# Substitutions in an antibody Fv against FaeA-like protein

The target is FaeA-like protein: MGEDSKPGPTPRVSDDEIIDLFRDTDDPVLSTAEVAEQVPLKRRATYNRLRSLADEGRLESKQIGGRNTVWWLAESEKLQPQSFVE

The starting Fv, numbered sequentially along each chain: VH: QVQLQESGPGLVKPSETLSLTCTVSGYSISGGYAWGWIRQPPGKGLEWIGSINRSRSTYYNPSLKTRVTISVDTSKNQFSLKLSSVTAADTAVYYCARLNRGLGLGRRRGEKPTDIWGQGTMVTVSS VL: QSALTQPPSASGSPGQSVTISCTGTSSDDEEWKFISWYQQHPGKAPKLMIYEVSKRASGVPDRFSGSKSGNTASLTVSGLQAEDEADYYCSSRLFLDTYVFGGGTKLTVL

This is the structural model for those sequences.
């Protein structure tokens, strides 16, 4: 019976949605763990996405205490409204 | 303490635009929550329509996104729904809600996530 | 948007336990961490009962519990009482401010 309409695989999170997380937080920075708590990605995948955004100049980062990285918006990304129409 | 109240016309003609406003009291709409619209046709289930956050980013249900606009008016502490080109299928109870976003986002220290829902308003699409 | 599938109805006698299932299309634990459960009595707005799979919302009795296994989340209502007769919806936050609801389950207390 093909009556049950099931969507395809749930889309993961886009780069723009991750950037919106940083625009919407009250915190001046977010750790990798804090971002991972809010996105449907494992911690390693979250780190890789954040590093990619930083390499593109959309985020800045600082390694703190050895293995911990905190992230924040690059100046070019601040105060940009977003609309997520998919 | 925090209250959400829907307002708007209860009857809308086919092909016109359904327009609702949610007035928030006891909390600033500029707080770090998702402000959403959910509807429920009579005798049927809940359907999320869309949400807006304090940075004015909007998220829409893909099945409705071509007809939906959600906006915020911070000076009145309100957020609004417009649904264009309505048909009888859009007849439903419409709820506004402050939706739980999970752990860690921008809330007061120790604040537990909670949902706050309006009481709902019935909108009938009929000639 | 992912679909969440619930049975249309469930029933139990007072004092018994009832479990309501919510089945999605993915068994990825990271995608399941945002599952919530809502209770809705006739004519009322939904009330959040469970968030983040298994955490009880404020004021919710401990006879309501949530769990998951694979691509299925479950709401268990133990010590069933007459006021538990209601519709129950699972819901997922897909990311940040995007949501989906299951079709709902009408729970009848016999």
């Amino acid at each position: 019976m093909g009556e049950d309409s099931k969507p395809g695989p749930t889309p993961r999170v886009s780069d723009d949605e991750i950037i919106d997380l940083f625009r919407d937080t009250d915190d001046p920075v977010l750790s990798t763990a804090e971002v991972a708590e809010q996105v449907p990605l494992k911690r390693r995948a979250t780190y890789n996405r954040l590093r990619s955004l930083a390499d593109e100049g959309r985020l800045e980062s600082k390694q703190i205490g050895g293995r911990n990285t905190v992230w924040w918006l690059a100046e070019s990304e601040k105060l940009q409204p977003q609309s997520f129409v998919e | 303490q925090v209250q959400l109240q829907e307002s708007g016309p209860g009857l809308v003609k086919p092909s016109e635009t359904l327009s609702l406003t949610c007035t928030v009291s006891g909390y600033s709409i500029s707080g770090g929550y998702a402000w959403g619209w959910i509807r429920q046709p009579p005798g049927k289930g809940l359907e999320w329509i869309g949400s807006i956050n304090r940075s004015r980013s909007t998220y829409y249900n893909p099945s409705l996104k071509t007809r939906v606009t959600i906006s915020v008016d911070t000076s009145k502490n309100q957020f609004s729904l417009k649904l264009s080109s309505v048909t009888a299928a859009d007849t439903a109870v419409y709820y506004c809600a402050r939706l739980n976003r999970g752990l860690g986002l921008g809330r007061r220290r120790g604040e537990k996530p909670t949902d706050i829902w309006g009481q709902g308003t019935m909108v009938t699409v009929s000639s | 948007q992912s679909a969440l599938t619930q049975p249309p109805s469930a029933s139990g006698s007072p004092g018994q336990s009832v479990t309501i299932s919510c089945t999605g299309t993915s068994s990825d634990d990271e995608e399941w961490k945002f599952i919530s459960w809502y209770q809705q009595h006739p004519g009322k707005a939904p009330k959040l009962m469970i968030y983040e799979v298994s955490k009880r919302a404020s004021g919710v009795p401990d006879r309501f519990s949530g769990s998951k296994s694979g691509n299925t989340a479950s709401l268990t209502v133990s010590g069933l009482q007459a006021e538990d007769e209601a519709d129950y919806y699972c819901s997922s936050r897909l990311f940040l401010d995007t949501y989906v609801f299951g079709g709902g389950t009408k729970l009848t207390v016999l």

All structures and binding outcomes here are computed predictions, with no affinity measurements behind them.

## VH T58N/VL F95Y

What follows from an amide at VH 58 and an added ring hydroxyl at VL 95?

Predicted binding is essentially unchanged, so the starting design remains the baseline. VH 58 has no steady contact in either form. VL F95 lies against target V13, E17, Q38, V39 and P40, whereas tyrosine meets target R12 in a shifted pose.

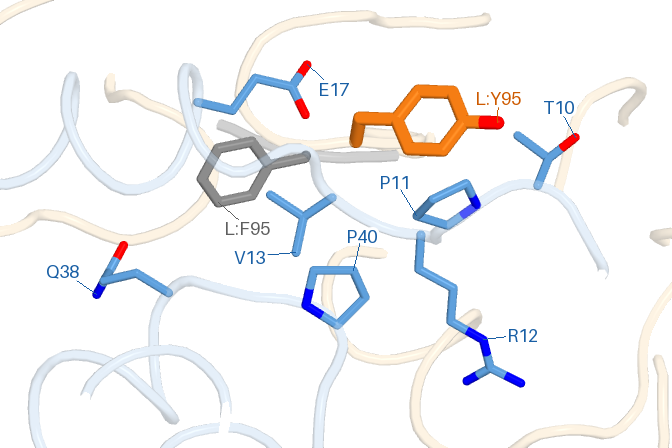
VL F95Y, old side chain gray and new orange, with target residues including R12, V13 and P40 in blue. Only one of the repeated predictions is pictured each time, with dashes for its possible hydrogen bonds; a bond that most other predictions lack is treated as absent in the text.

## VH Y59T/VL D28E

Does it matter if VH 59 loses its ring and VL 28 lengthens?

The variant ranks about the same and is not kept. Threonine gives up the tyrosine's packing on target E17 and hydrogen bond to target D20, while glutamate preserves the salt bridge to target R12. The contacts do not explain why these losses are tolerated.

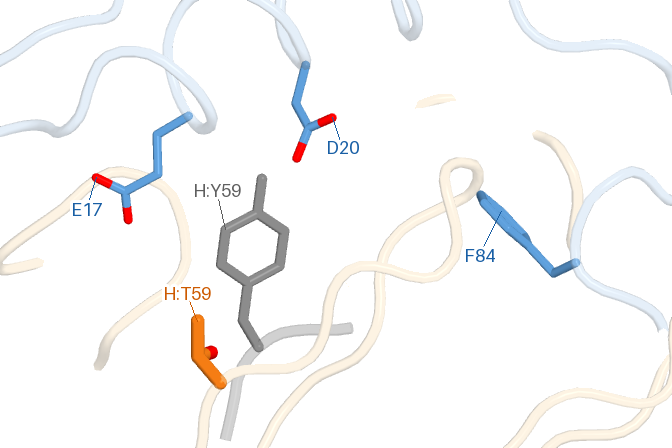
VH Y59T with target E17 and D20.

## VH G102R/L103M

How do arginine and methionine fare in CDR-H3?

They are predicted to strengthen binding, and both enter the baseline. VH G102 only grazes target Q38, but arginine packs against target D24 and forms a salt bridge with it. VH 103 stays in marginal contact. The new charge pair is a plausible cause, though neither substitution is tested alone.

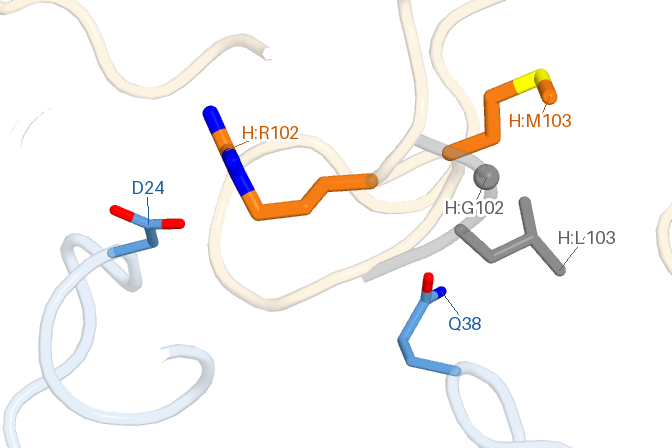
VH G102R/L103M with target D24 and Q38, the old binder overlaid on the new pose.

## VH R56H/R101H

What if two arginines become histidines?

The ranking hardly moves, and the baseline stands. VH 56 holds no lasting contact either way, while VH 101 loses its salt bridge to target D24. That bridge may be dispensable with VH R102 serving the same aspartate.

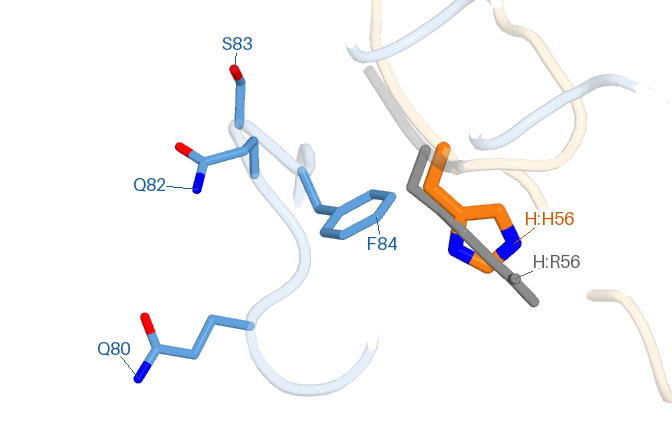
VH R56H with target Q80, Q82, S83 and F84.

## VH N53Y/VL D28E

How does the complex respond to larger side chains at VH 53 and VL 28?

Predicted binding is reduced, and the pair is dropped. Tyrosine, like asparagine, only brushes the target. VL E28 loses the salt bridge to target R12, but it keeps that bridge in the earlier variant, so extra length alone seems an incomplete explanation.

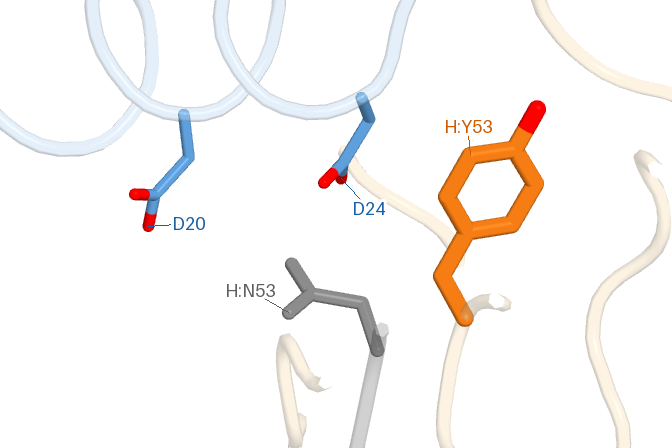
VH N53Y with target D20 and D24.

## VH R56V/R109N

What comes of removing these two positive charges?

The variant ranks lower and is set aside. VH 56 still has no steady partner, but VH 109 loses a salt bridge to target E37. The pose shifts, also separating VH R108 from target D26. These lost charge pairs may account for the decline.

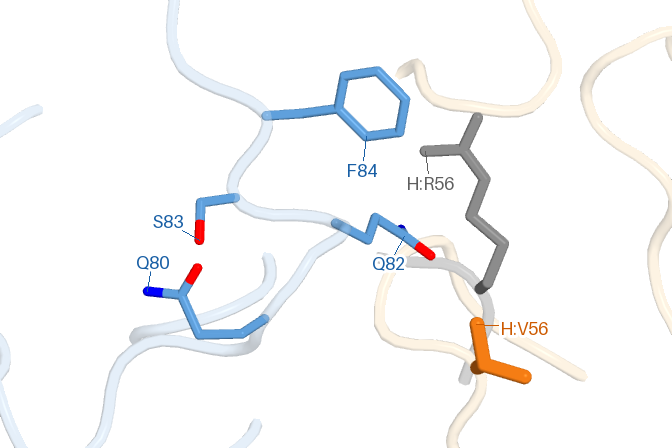
VH R56V with target Q80, Q82, S83 and F84.

## VH R54Y/VL R93K

What happens when tyrosine and lysine each replace an arginine?

The pair is predicted to destabilize the complex and is discarded. VH R54 forms salt bridges with target D24 and D26 and hydrogen-bonds to the nearby backbone; tyrosine merely rests on target R23 and D24. VL 93 loses its hydrogen bond to target Q38. Arginine's several donors probably suit these sites.

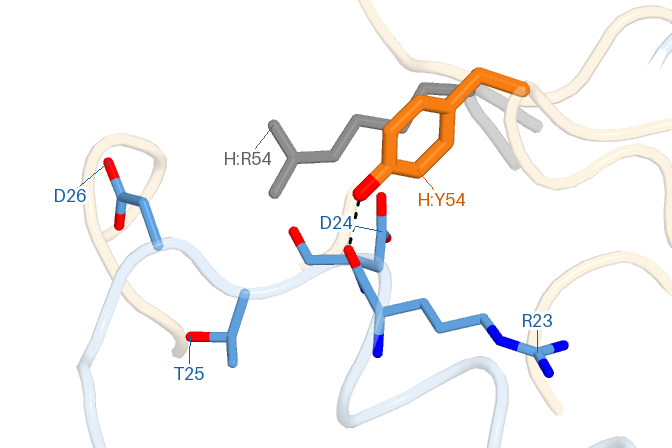
VH R54Y with target R23, D24, T25 and D26.

## VL E30F/K33Y

How do aromatic rings compare with charged side chains in CDR-L1?

They rank lower, leaving the baseline in place. VL E30 lies along target P40, L41 and K42, and VL K33 donates hydrogen bonds to the backbone of target A36, V39 and L41. In the shifted pose, neither ring finds a steady partner. Lysine's flexible reach likely suits those carbonyls.

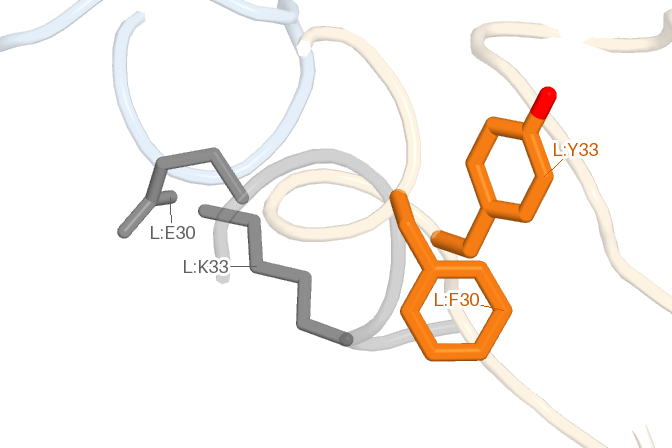
VL E30F/K33Y, the old binder overlaid on the new pose, with no target residue near enough to draw.

## VL F34I/R93S

What is the effect of shrinking both side chains?

It is predicted to weaken binding, so neither substitution stays. VL F34 covers target Q38, V39 and P40, whereas isoleucine just reaches target E37. Serine lacks the arginine's hydrogen bond to target Q38. Either loss could be responsible.

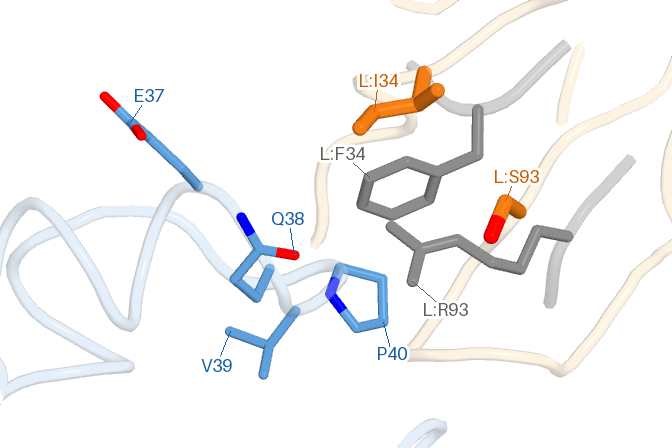
VL F34I/R93S with target E37, Q38, V39 and P40.

## VH S57N/VL K33I

Where does a variant with asparagine at VH 57 and isoleucine at VL 33 rank?

It ranks far lower and is rejected. In the baseline, VH S57 hydrogen-bonds to target D20 and VL K33 to the target backbone. Isoleucine's side chain cannot donate such bonds, but the variant has no reliable pose, so the cause is uncertain.

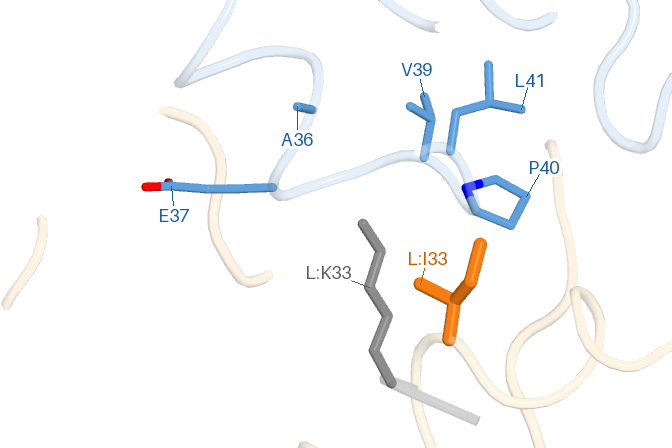
VL K33I overlaid on the baseline pose, with target residues including A36, V39 and L41.

## VH R107H/VL F34V

What do histidine at VH 107 and valine at VL 34 bring?

Predicted binding is reduced, and the baseline holds. The backbone of VH 107 loses its hydrogen bond to target D27, VL 34 loses its packing, and the pose moves. Both smaller residues tried at VL 34 leave target Q38, V39 and P40, suggesting that the ring supplies the necessary reach.

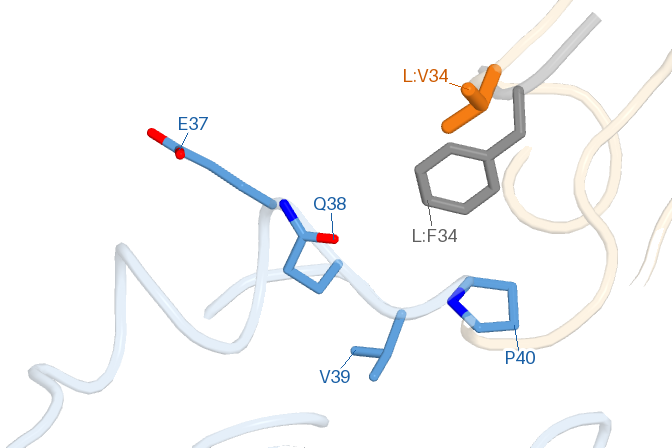
VL F34V with target E37, Q38, V39 and P40.

## VL L96Y/D97S

What if CDR-L3 gains a tyrosine and trades an acid for serine?

Predicted binding is improved, making this the new baseline. VL L96 packs against target D20 and L21; tyrosine lies against target E17 and D20 and hydrogen-bonds to target D24. VL D97 has no steady contact, whereas serine bonds to target E17, as do the backbones of both new residues. Adding donors and removing a negative charge probably suits this acidic surface, although VH R54 and R101 lose their salt bridges to target D24.

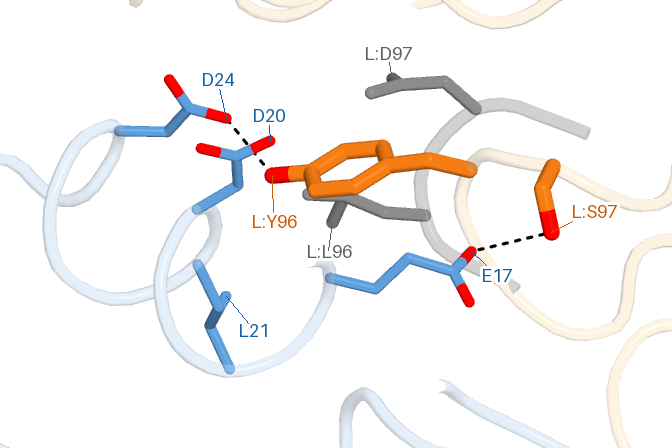
VL L96Y/D97S with target E17, D20, L21 and D24.

## VH N53L/R101L

How do two leucines fare in place of polar residues?

The pair ranks higher and is carried forward. VH 53 exchanges its hydrogen bond and packing with target D24 for packing on target D20. VH 101 has no steady contact before or after. Elsewhere, VH R102 regains its salt bridge to target D24 and VH L105 meets target L30, so the benefit may be partly indirect.

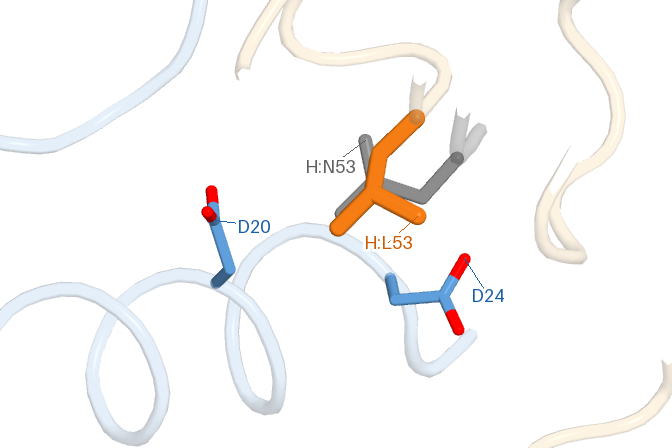
VH N53L with target D20 and D24.

## VH Y33H/VL S97R

What results from histidine at VH 33 and arginine at VL 97?

The variant ranks lower and is not adopted. VH 33 loses its backbone hydrogen bond to target D24. Arginine replaces serine's side-chain hydrogen bond to target E17 with a salt bridge and also bonds to the backbone of target P11. These mixed changes leave the decline unexplained.

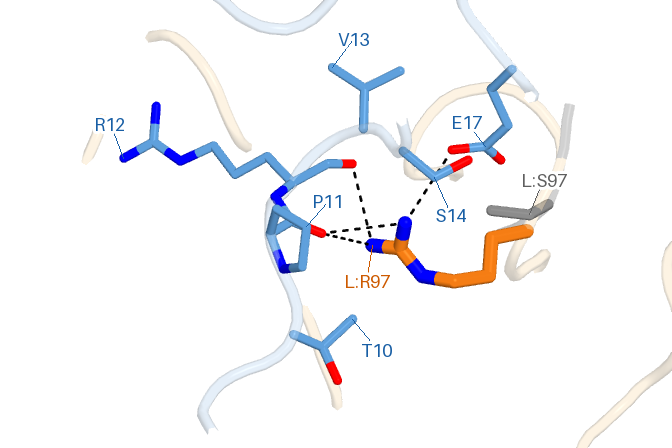
VL S97R with target residues including P11 and E17.

## VH S57F/VL F95L

What happens when VH 57 gains a ring and VL 95 loses one?

Predicted binding is sharply reduced, and the baseline is retained. Phenylalanine lacks the hydroxyl that VH S57 offers target D20, and leucine may cover less of target V13, E17, L21, Q38 and V39 than VL F95 does. No dependable pose is available to check either idea.

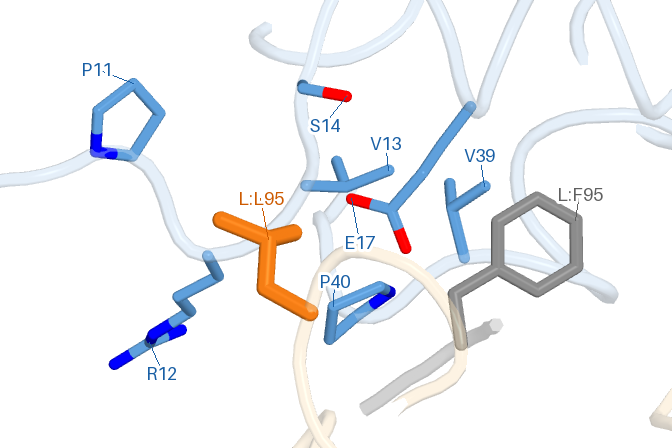
VL F95L overlaid on the baseline pose, with target residues including V13, E17 and V39.

## VH Y33H/VL L94H

How does a histidine in each chain affect the complex?

Together they are predicted to destabilize it, and neither is kept. VH H33 packs against and hydrogen-bonds to target D24, replacing the tyrosine's backbone bond. VL H94 retains leucine's packing on target R12 and P40 and adds a bond to the R12 backbone. The contacts offer no clear cause, though VH R54 loses its bond to target T25. Both variants with VH Y33H rank lower, which casts suspicion on it without isolating it.

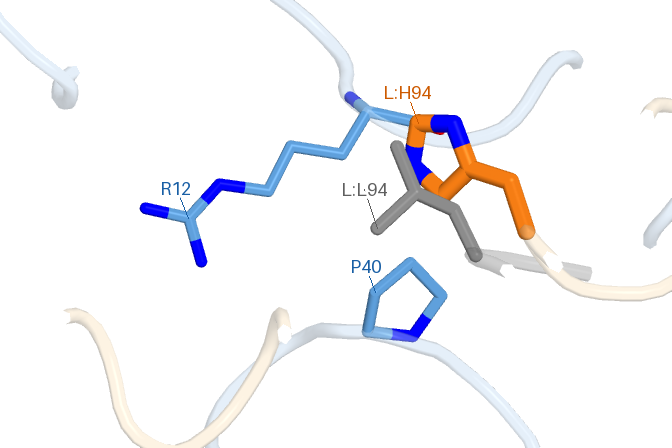
VL L94H with target R12 and P40.

## The resulting design

The best design carries VH N53L/R101L/G102R/L103M and VL L96Y/D97S. It ranks far higher than the start, and its interface is confidently modelled.

Its sequence: VH: QVQLQESGPGLVKPSETLSLTCTVSGYSISGGYAWGWIRQPPGKGLEWIGSILRSRSTYYNPSLKTRVTISVDTSKNQFSLKLSSVTAADTAVYYCARLNLRMGLGRRRGEKPTDIWGQGTMVTVSS VL: QSALTQPPSASGSPGQSVTISCTGTSSDDEEWKFISWYQQHPGKAPKLMIYEVSKRASGVPDRFSGSKSGNTASLTVSGLQAEDEADYYCSSRLFYSTYVFGGGTKLTVL

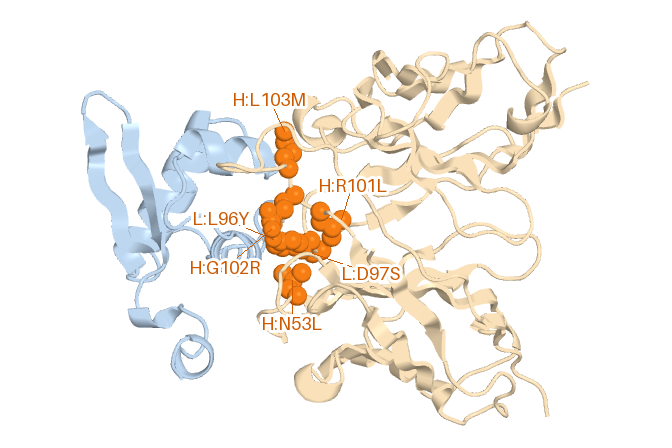
The final complex, target pale blue and binder pale orange, with side chains that differ from the start as orange spheres.

## What this target wants from a binder

The predictions favor hydrogen-bond donors and well-placed positive charges facing target E17, D20, D24 and D26: arginines at VH 54 and 102, small hydroxyl side chains at VH 55, VH 57 and VL 97, and tyrosine at VL 96. Leucines fit at VH 53 and 101.

Around target Q38, V39 and P40, they favor aromatic rings at VL 34 and 95, with lysine at VL 33 reaching the backbone. Acids at VL 28 and 31 pair with target R12.

Because substitutions come in pairs, individual assignments remain inferences. The predictions argue most strongly against enlarging VH S57, a feature of both steep declines. They also disfavor shrinking VL F34, replacing VL K33 or R93, removing the arginines at VH 54 or 109, and placing histidine at VH 33.